# Substitutions in a minibinder against ribonuclease VapC

The site on this alphaproteobacterial ribonuclease VapC is chemically mixed: its helices and neighbouring loops carry aliphatic and aromatic side chains alongside amides and charges. Covering such a surface strips water from all of them, which favors nonpolar groups but is costly for any polar group left without a partner.

Target sequence: MTRYLLDTNALSILAPAAREPDQRSKAFQQWALDRHENLFLSAVTLTEVQSGISRLHRKRAHKRAQVLEDWLDSVIQIYDARIYALTTEIALETGRLVDRAAGAGADPGFEDAAIAATAATEGMTVVTSNTRHFKHFGVPFITPPD

Starting minibinder, 83 residues: HLTPRQKKFRKLVKRLKERFPNGNSIIFRYAVFYIIRIFRAYDELGVSDEKTYEIIKSHIDNSKNAEEVLEALIKEYEEAIAQ

Backbone model:
């Protein structure tokens, strides 16, 4: 069974929406439900989600931020061992993938490169909408099914 | 390095999965989400984590399926925040 590593945007589709999710989001949510035990996360994604939550607090959207904090806590409990740390090995591979993308004229963020490095090290397929960056990393990826 | 509250969360999540291993995955995810919210709500009311743990454990143990657990947890949360 294919093991999938969700990028931060893909995980965010699964968050409690402030408004009704659109049809694409509903399709991805069903896809993710069917494959839950084969979905994995990088700890770097948790960093990005927490940064967004902290920004909501700074902008005084406290009730929404609290809902997302509760959700993030539930993600941590559910995924548990399926959350990969940024180990020394993955950190070094992140550096190599940053340079590979730069050599191809791209400028991906550290976070996308770290997610790609995790997938490469652990033999996973990345779920991402950011094909412009991920096409340069040499790791398998798909877009969120809709 | 888990906090005492995080250890209680893990025990409840494990118990839910053990009781209803074939339960719907989305029901399971919402149940875990509400467990977290109940702990926060009762903490704000000054209820101990030990008492909150026993309340949630009772809902898990006394329900016949995961859907009933979720319904009980939603009701518990709504009652807590209404105080």
């Amino acid at each position: 069974m294919t093991r999938y590593l969700l990028d931060t945007n893909a995980l965010s589709i699964l968050a409690p929406a402030a408004r009704e999710p659109d049809q694409r989001s509903k399709a991805f949510q069903q896809w993710a439900l069917d494959r839950h035990e084969n979905l994995f996360l990088s700890a770097v994604t948790l960093t990005e989600v927490q940064s967004g939550i902290s920004r909501l607090h700074r902008k005084r959207a406290h009730k929404r931020a609290q809902v997302l904090e509760d959700w993030l806590d539930s993600v941590i409990q559910i995924y548990d061992a399926r959350i990969y740390a940024l180990t020394t090995e993955i950190a070094l591979e992140t550096g190599r993938l940053v340079d590979r993308a730069a050599g191809a004229g791209a400028d991906p963020g550290f976070e996308d490169a770290a997610i790609a490095a995790t997938a490469a090290t652990e033999g996973m397929t990345v779920v991402t909408s950011n094909t412009r960056h991920f096409k340069h990393f040499g790791v398998p990826f798909i877009t969120p099914p809709d | 390095h888990l906090t005492p509250r995080q250890k209680k969360f893990r025990k409840l999540v494990k118990r839910l999965k053990e009781r209803f291993p074939n339960g719907n995955s989305i029901i399971f995810r919402y149940a875990v989400f509400y467990i977290i919210r109940i702990f926060r709500a009762y903490d704000e009311l000054g209820v101990s984590d030990e008492k909150t743990y026993e309340i949630i454990k009772s809902h898990i143990d006394n329900s016949k399926n995961a859907e009933e657990v979720l319904e009980a947890l939603i009701k518990e949360y709504e009652e807590a925040i209404a105080q």

All structures here, and all judgments of stronger, weaker or unchanged binding, are computed rather than measured. Each mutant is made from the running best and compared with it. The starting design has no reliable placement on the target, so its contacts cannot be assigned.

## F33N

In binder helix 2, the aromatic F33, whose partners are undefined, becomes a small polar amide. With F33N, the predicted hold of the binder on the target loosens. The mutant cannot be placed reliably either, so the loss of nonpolar surface is only a possible reason.

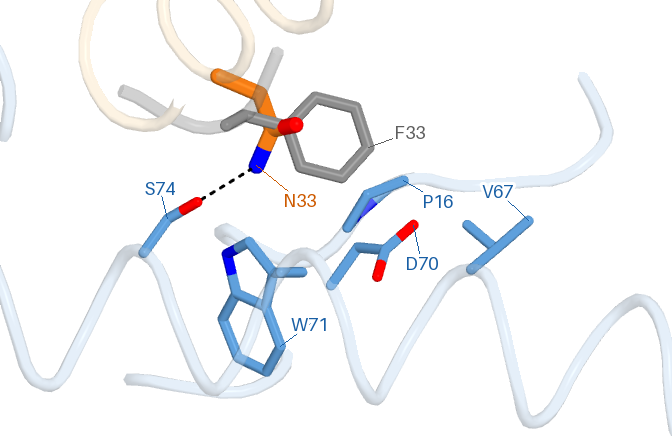
F33N, with the old side chain in gray, the new one in orange, and target P16, V67, D70, W71 and S74 in blue. Here and below, any dashes link polar atoms that lie close in one sampled model; some don't hold up in repeat predictions, and the text doesn't count them.

## V32L

Binder V32, also in helix 2 and without assigned contacts, becomes the longer leucine. If V32L is introduced, binding is expected to weaken. The pose remains uncertain. Leucine generally suits a helix better than valine, so helix preference does not account for the result.

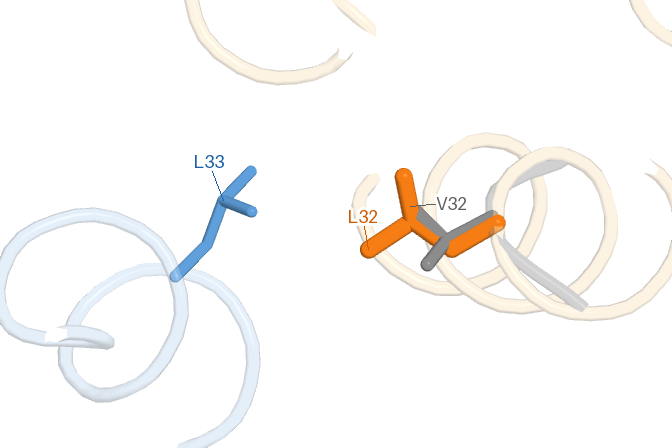
V32L near target L33, with the old binder laid onto the new pose.

## R10W

In binder helix 1, R10, again with no defined partner, trades its positive charge for a bulky indole. Per the model, R10W probably impairs recognition of the target. No dependable interface emerges to explain this, although a flexible polar side chain may suit the position better than a rigid ring.

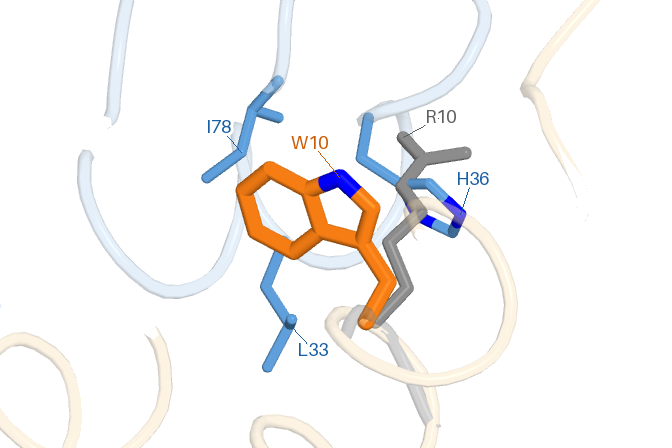
R10W with target L33, H36 and I78, the old binder laid onto the new pose.

## R40L

Binder R40 in helix 2, its contacts likewise unresolved, becomes a shorter, uncharged leucine. With R40L, the modelled hold on the target loosens. The placement is still unsettled, so a useful role for the charge is only an inference. The starting design remains the running best.

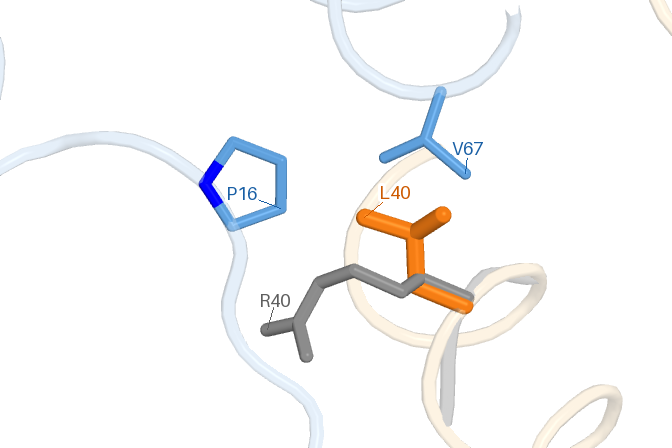
R40L near target P16 and V67, with the old binder laid onto the new pose.

## S25L

At the start of binder helix 2, the small polar S25, with no assignable contacts, becomes leucine. If S25L is introduced, binding is predicted to improve. The binder now takes a defined pose, with L25 resting against target L33 and H36. Leucine probably supplies nonpolar surface that serine lacks, anchoring this end of the helix. S25L is carried forward in the new running best.

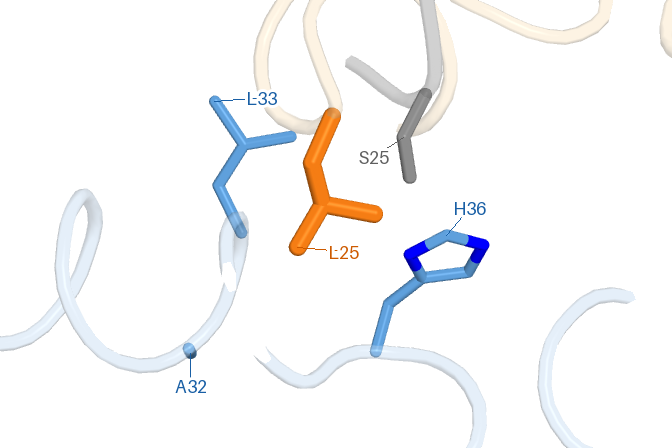
S25L beside target A32, L33 and H36.

## R40Y

In the running best, binder R40 lies against target Q66 and forms a salt bridge with target D70. Here it becomes tyrosine. Per the model, R40Y probably impairs recognition severely, and the binder no longer settles into a clear pose. Neither tyrosine nor the leucine tried earlier can balance a carboxylate's charge, which suggests that the positive charge matters here.

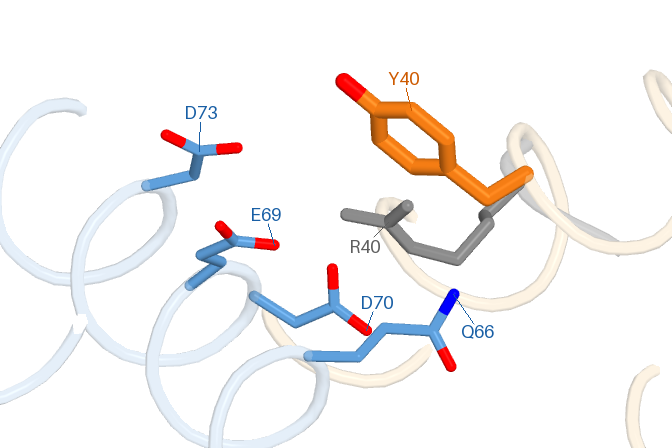
R40Y overlaid on the earlier design's pose, with target Q66, E69, D70 and D73.

## E44K

Binder E44, late in helix 2, has no persistent contact with the target, and lysine reverses its charge. With E44K, the computed hold loosens. K44 finds no steady partner either, while binder R29 gains a hydrogen bond to target H36. These contacts do not explain the decline. One possibility is that glutamate steadies the binder's own helix, where R40 lies a turn away.

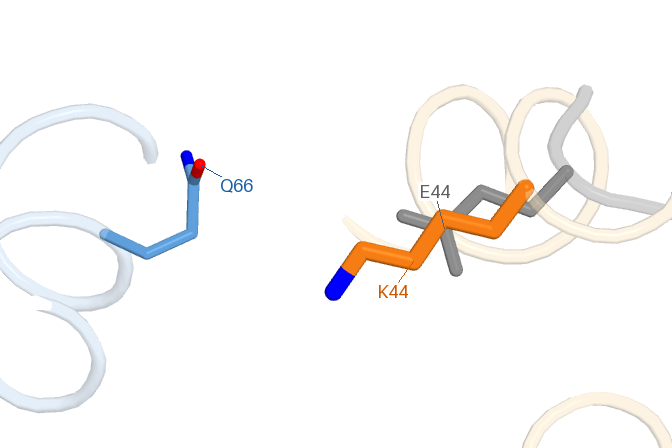
E44K shown with target Q66.

## F33R

The ring of binder F33 sits against target P16, D70 and W71, and this substitution puts a long cationic chain in its place. If F33R is introduced, binding is expected to weaken sharply. The mutant has no trustworthy placement. Although target D70 offers a negative charge, the proline and tryptophan beside it probably favor a nonpolar ring.

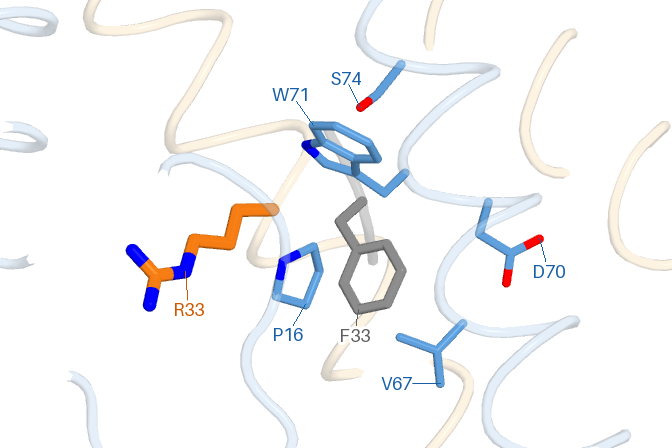
F33R among target P16, V67, D70, W71 and S74.

## F33V

The same binder ring, touching target P16, D70 and W71, now becomes a small, branched valine. The model indicates that F33V probably impairs recognition greatly, and the pose is again undefined. Nonpolar character alone appears insufficient: valine lacks the reach and flat face of phenylalanine.

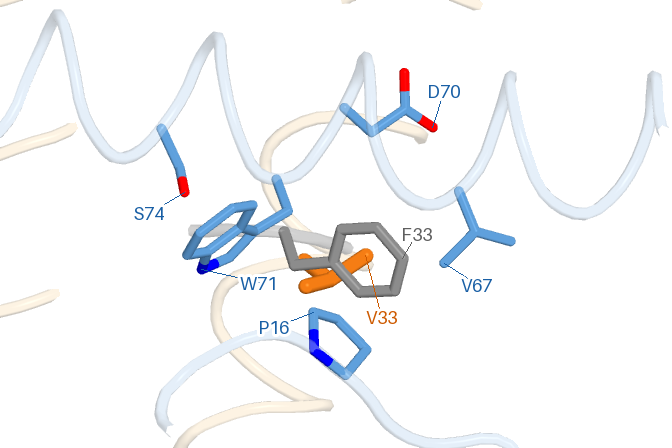
F33V among target P16, V67, D70, W71 and S74.

## L25M

Binder L25, in contact with target L33 and H36, becomes the more flexible methionine. With L25M, the predicted hold is essentially unchanged. M25 meets the same target residues, suggesting that the position accepts nonpolar chains of similar size but different shape. The running best keeps leucine.

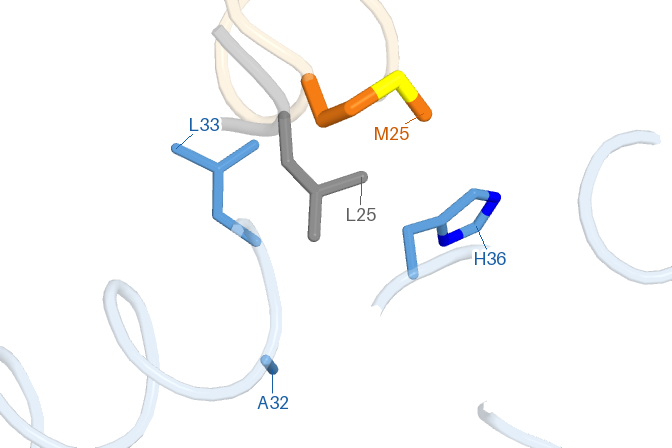
L25M beside target A32, L33 and H36.

## F28I

Binder F28 in helix 2 only grazes target I78, and is replaced by isoleucine. If F28I is introduced, binding is predicted to weaken greatly. The binder loses its defined placement, which so slight a contact does not explain. The ring may help support the binder's fold or orientation in this particular sequence.

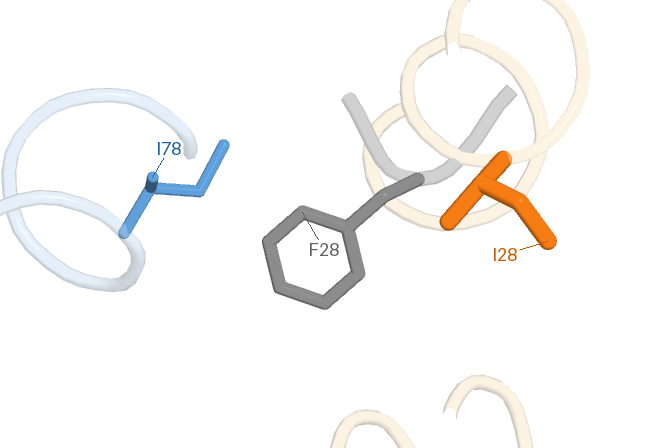
F28I next to target I78.

## Q6L

Binder Q6 in helix 1 makes glancing contact with target Q77. Leucine keeps roughly its size but removes the amide. Per the model, Q6L probably impairs recognition severely, leaving no dependable pose. The old contact hardly accounts for an effect this large, though a polar side chain may be preferable next to the target's glutamine.

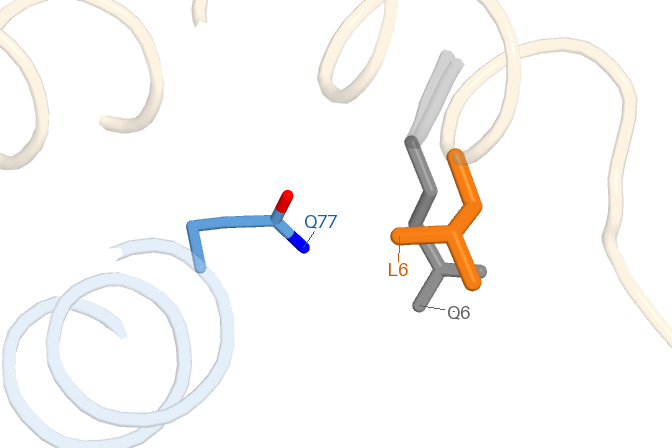
Q6L next to target Q77.

## L25K

Binder L25, which leans on target L33 and H36, becomes lysine, a hydrocarbon chain with a charged tip. With L25K, the modelled hold loosens. K25 still touches target L33 but loses H36. Taken with serine, leucine and methionine, this points to a preference for a sizeable, uncharged, nonpolar side chain.

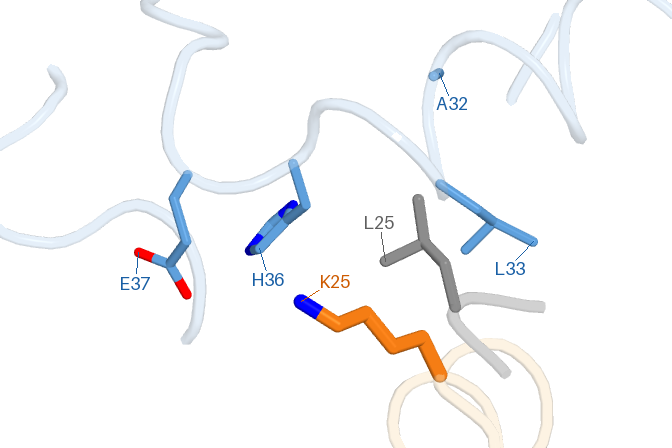
L25K with target A32, L33, H36 and E37.

## F9V

Binder F9 in helix 1 rests against target Q77, and valine removes much of its bulk. If F9V is introduced, binding is expected to improve greatly. V9 keeps the Q77 contact, and binder Q6 gains a backbone hydrogen bond with that same residue. Farther off, binder R40 adds a salt bridge to target E69 and presses against target D70. The smaller side chain may let both helices seat more closely. F9V joins S25L in the running best.

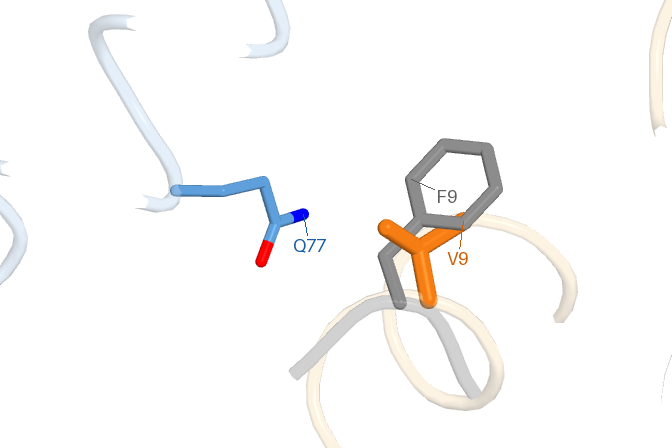
F9V next to target Q77.

## F33H

Binder F33, now touching target D70 and W71, becomes histidine, a smaller and more polar ring. Per the model, F33H probably impairs recognition severely. H33 has no lasting contact with the target. Binder R37 loses its packing against target D70 and binder R40 its salt bridge to target E69, although binder Q6 gains a hydrogen bond to target D73. With asparagine, arginine and valine also faring worse, the position seems to need both size and nonpolar character.

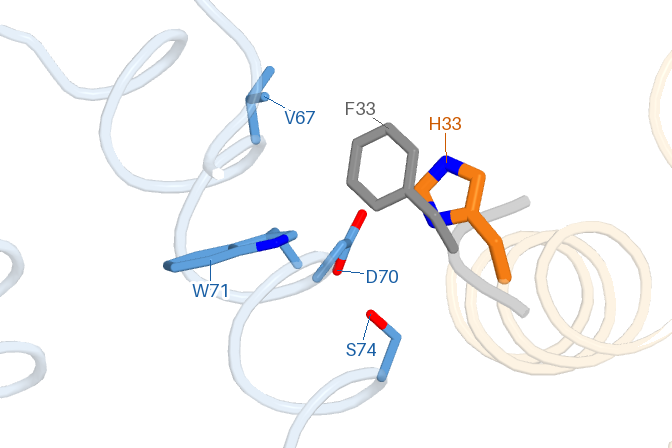
F33H among target V67, D70, W71 and S74.

## R29M

Binder R29 in helix 2 touches target I78. Methionine keeps a long, flexible chain but drops the charge. With R29M, the predicted hold tightens greatly. M29 nestles among target W71, S74, V75, I78 and Y79 and makes a backbone hydrogen bond with S74. This largely nonpolar pocket probably admits methionine where burying arginine would be costly.

The pose also shifts. Binder N24 now touches target H36 and hydrogen bonds to the backbone of target L33, while binder L25 gains a backbone hydrogen bond with H36. In helix 1, the Q6 hydrogen bond and V9 contact with target Q77 disappear, as does a salt bridge from binder R10 to target D80. R29M is carried forward.

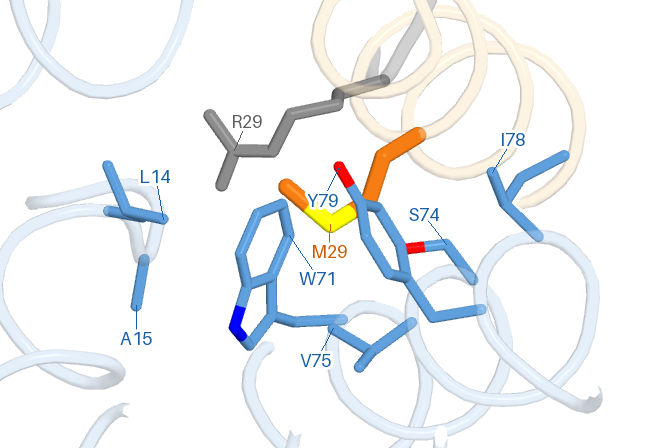
R29M with target L14, A15, W71, S74, V75, I78 and Y79.

## I36A

Binder I36 in helix 2 lies across target D70 and D73, and alanine trims it to a methyl group. If I36A is introduced, binding is predicted to stay about the same. A36 retains only the D70 contact. Binder Y30 picks up target P16, while binder R37 loses its hydrogen bond to target Q66. These changes may offset each other, or nonpolar bulk against aspartates may contribute little. The running best keeps isoleucine.

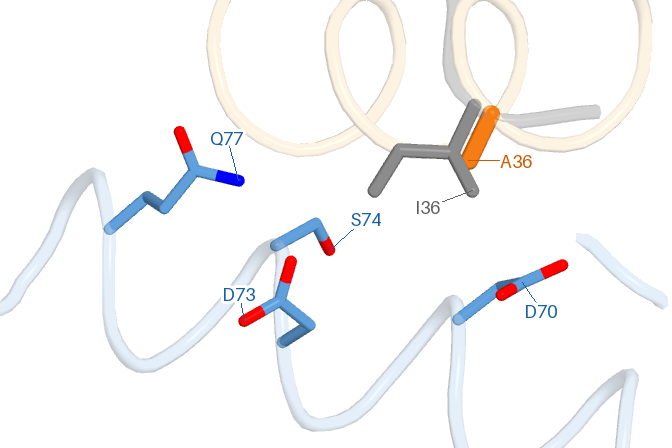
I36A with target D70, D73, S74 and Q77.

## F28V

Binder F28, now resting against target I78, becomes valine. Per the model, F28V probably leaves recognition intact. V28 still reaches I78, though binder I26 loses contact with target Y79. The chemically similar isoleucine fares far worse in the design lacking F9V and R29M, so the better anchored interface may depend less on the ring. Because both side chain and background differ, that remains an inference. The running best keeps phenylalanine.

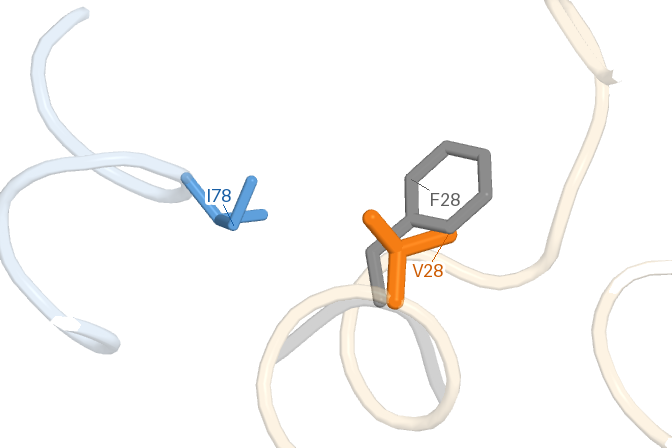
F28V next to target I78.

## The overall best: F9V, S25L and R29M

The best design combines F9V, S25L and R29M. It is predicted to bind far better than the start, and its interface is modelled with confidence.

Final sequence: HLTPRQKKVRKLVKRLKERFPNGNLIIFMYAVFYIIRIFRAYDELGVSDEKTYEIIKSHIDNSKNAEEVLEALIKEYEEAIAQ

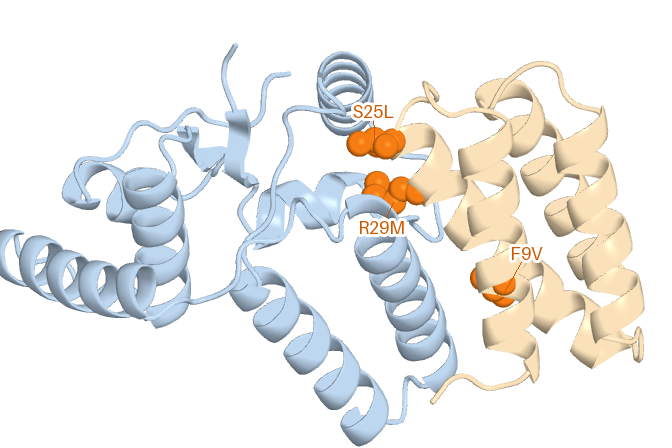
The whole final complex, with the target in pale blue, the binder in pale orange, and the side chains changed by F9V, S25L and R29M as orange spheres.

## What this target wants from a binder

The predictions favor an interface carried by binder helix 2, nonpolar at its start and middle and positively charged farther along. Position 25 suits leucine or methionine, and in the final pose L25 meets target H36, E37, I78 and Y79. Position 29 favors methionine over arginine in the pocket lined by target W71, V75, I78 and Y79. Position 33 favors phenylalanine, set against target P16, V67, D70 and W71, over every replacement tried. Around them, binder I26 and I27 cover target L33, binder Y30 meets target L14 and W71, and binder V32 touches target S74 and I78.

Polar contacts border this core. Binder R37 and R40 both form salt bridges with target D70, and the substitutions at position 40 support keeping arginine there. Binder N24 hydrogen bonds to the backbone of target L33, and binder R10 to target Q77. Helix 1 fares best with a compact valine at position 9 and with the polar Q6 and R10 retained.

The predictions disfavor charge at binder positions 25, 29 and 33, small or polar residues at 33, leucine at 32 and charge reversal at 44. Positions 28 and 36 each accept a smaller side chain in the final design, but the contrasting results at 28 warn that such tolerance may depend on the rest of the interface.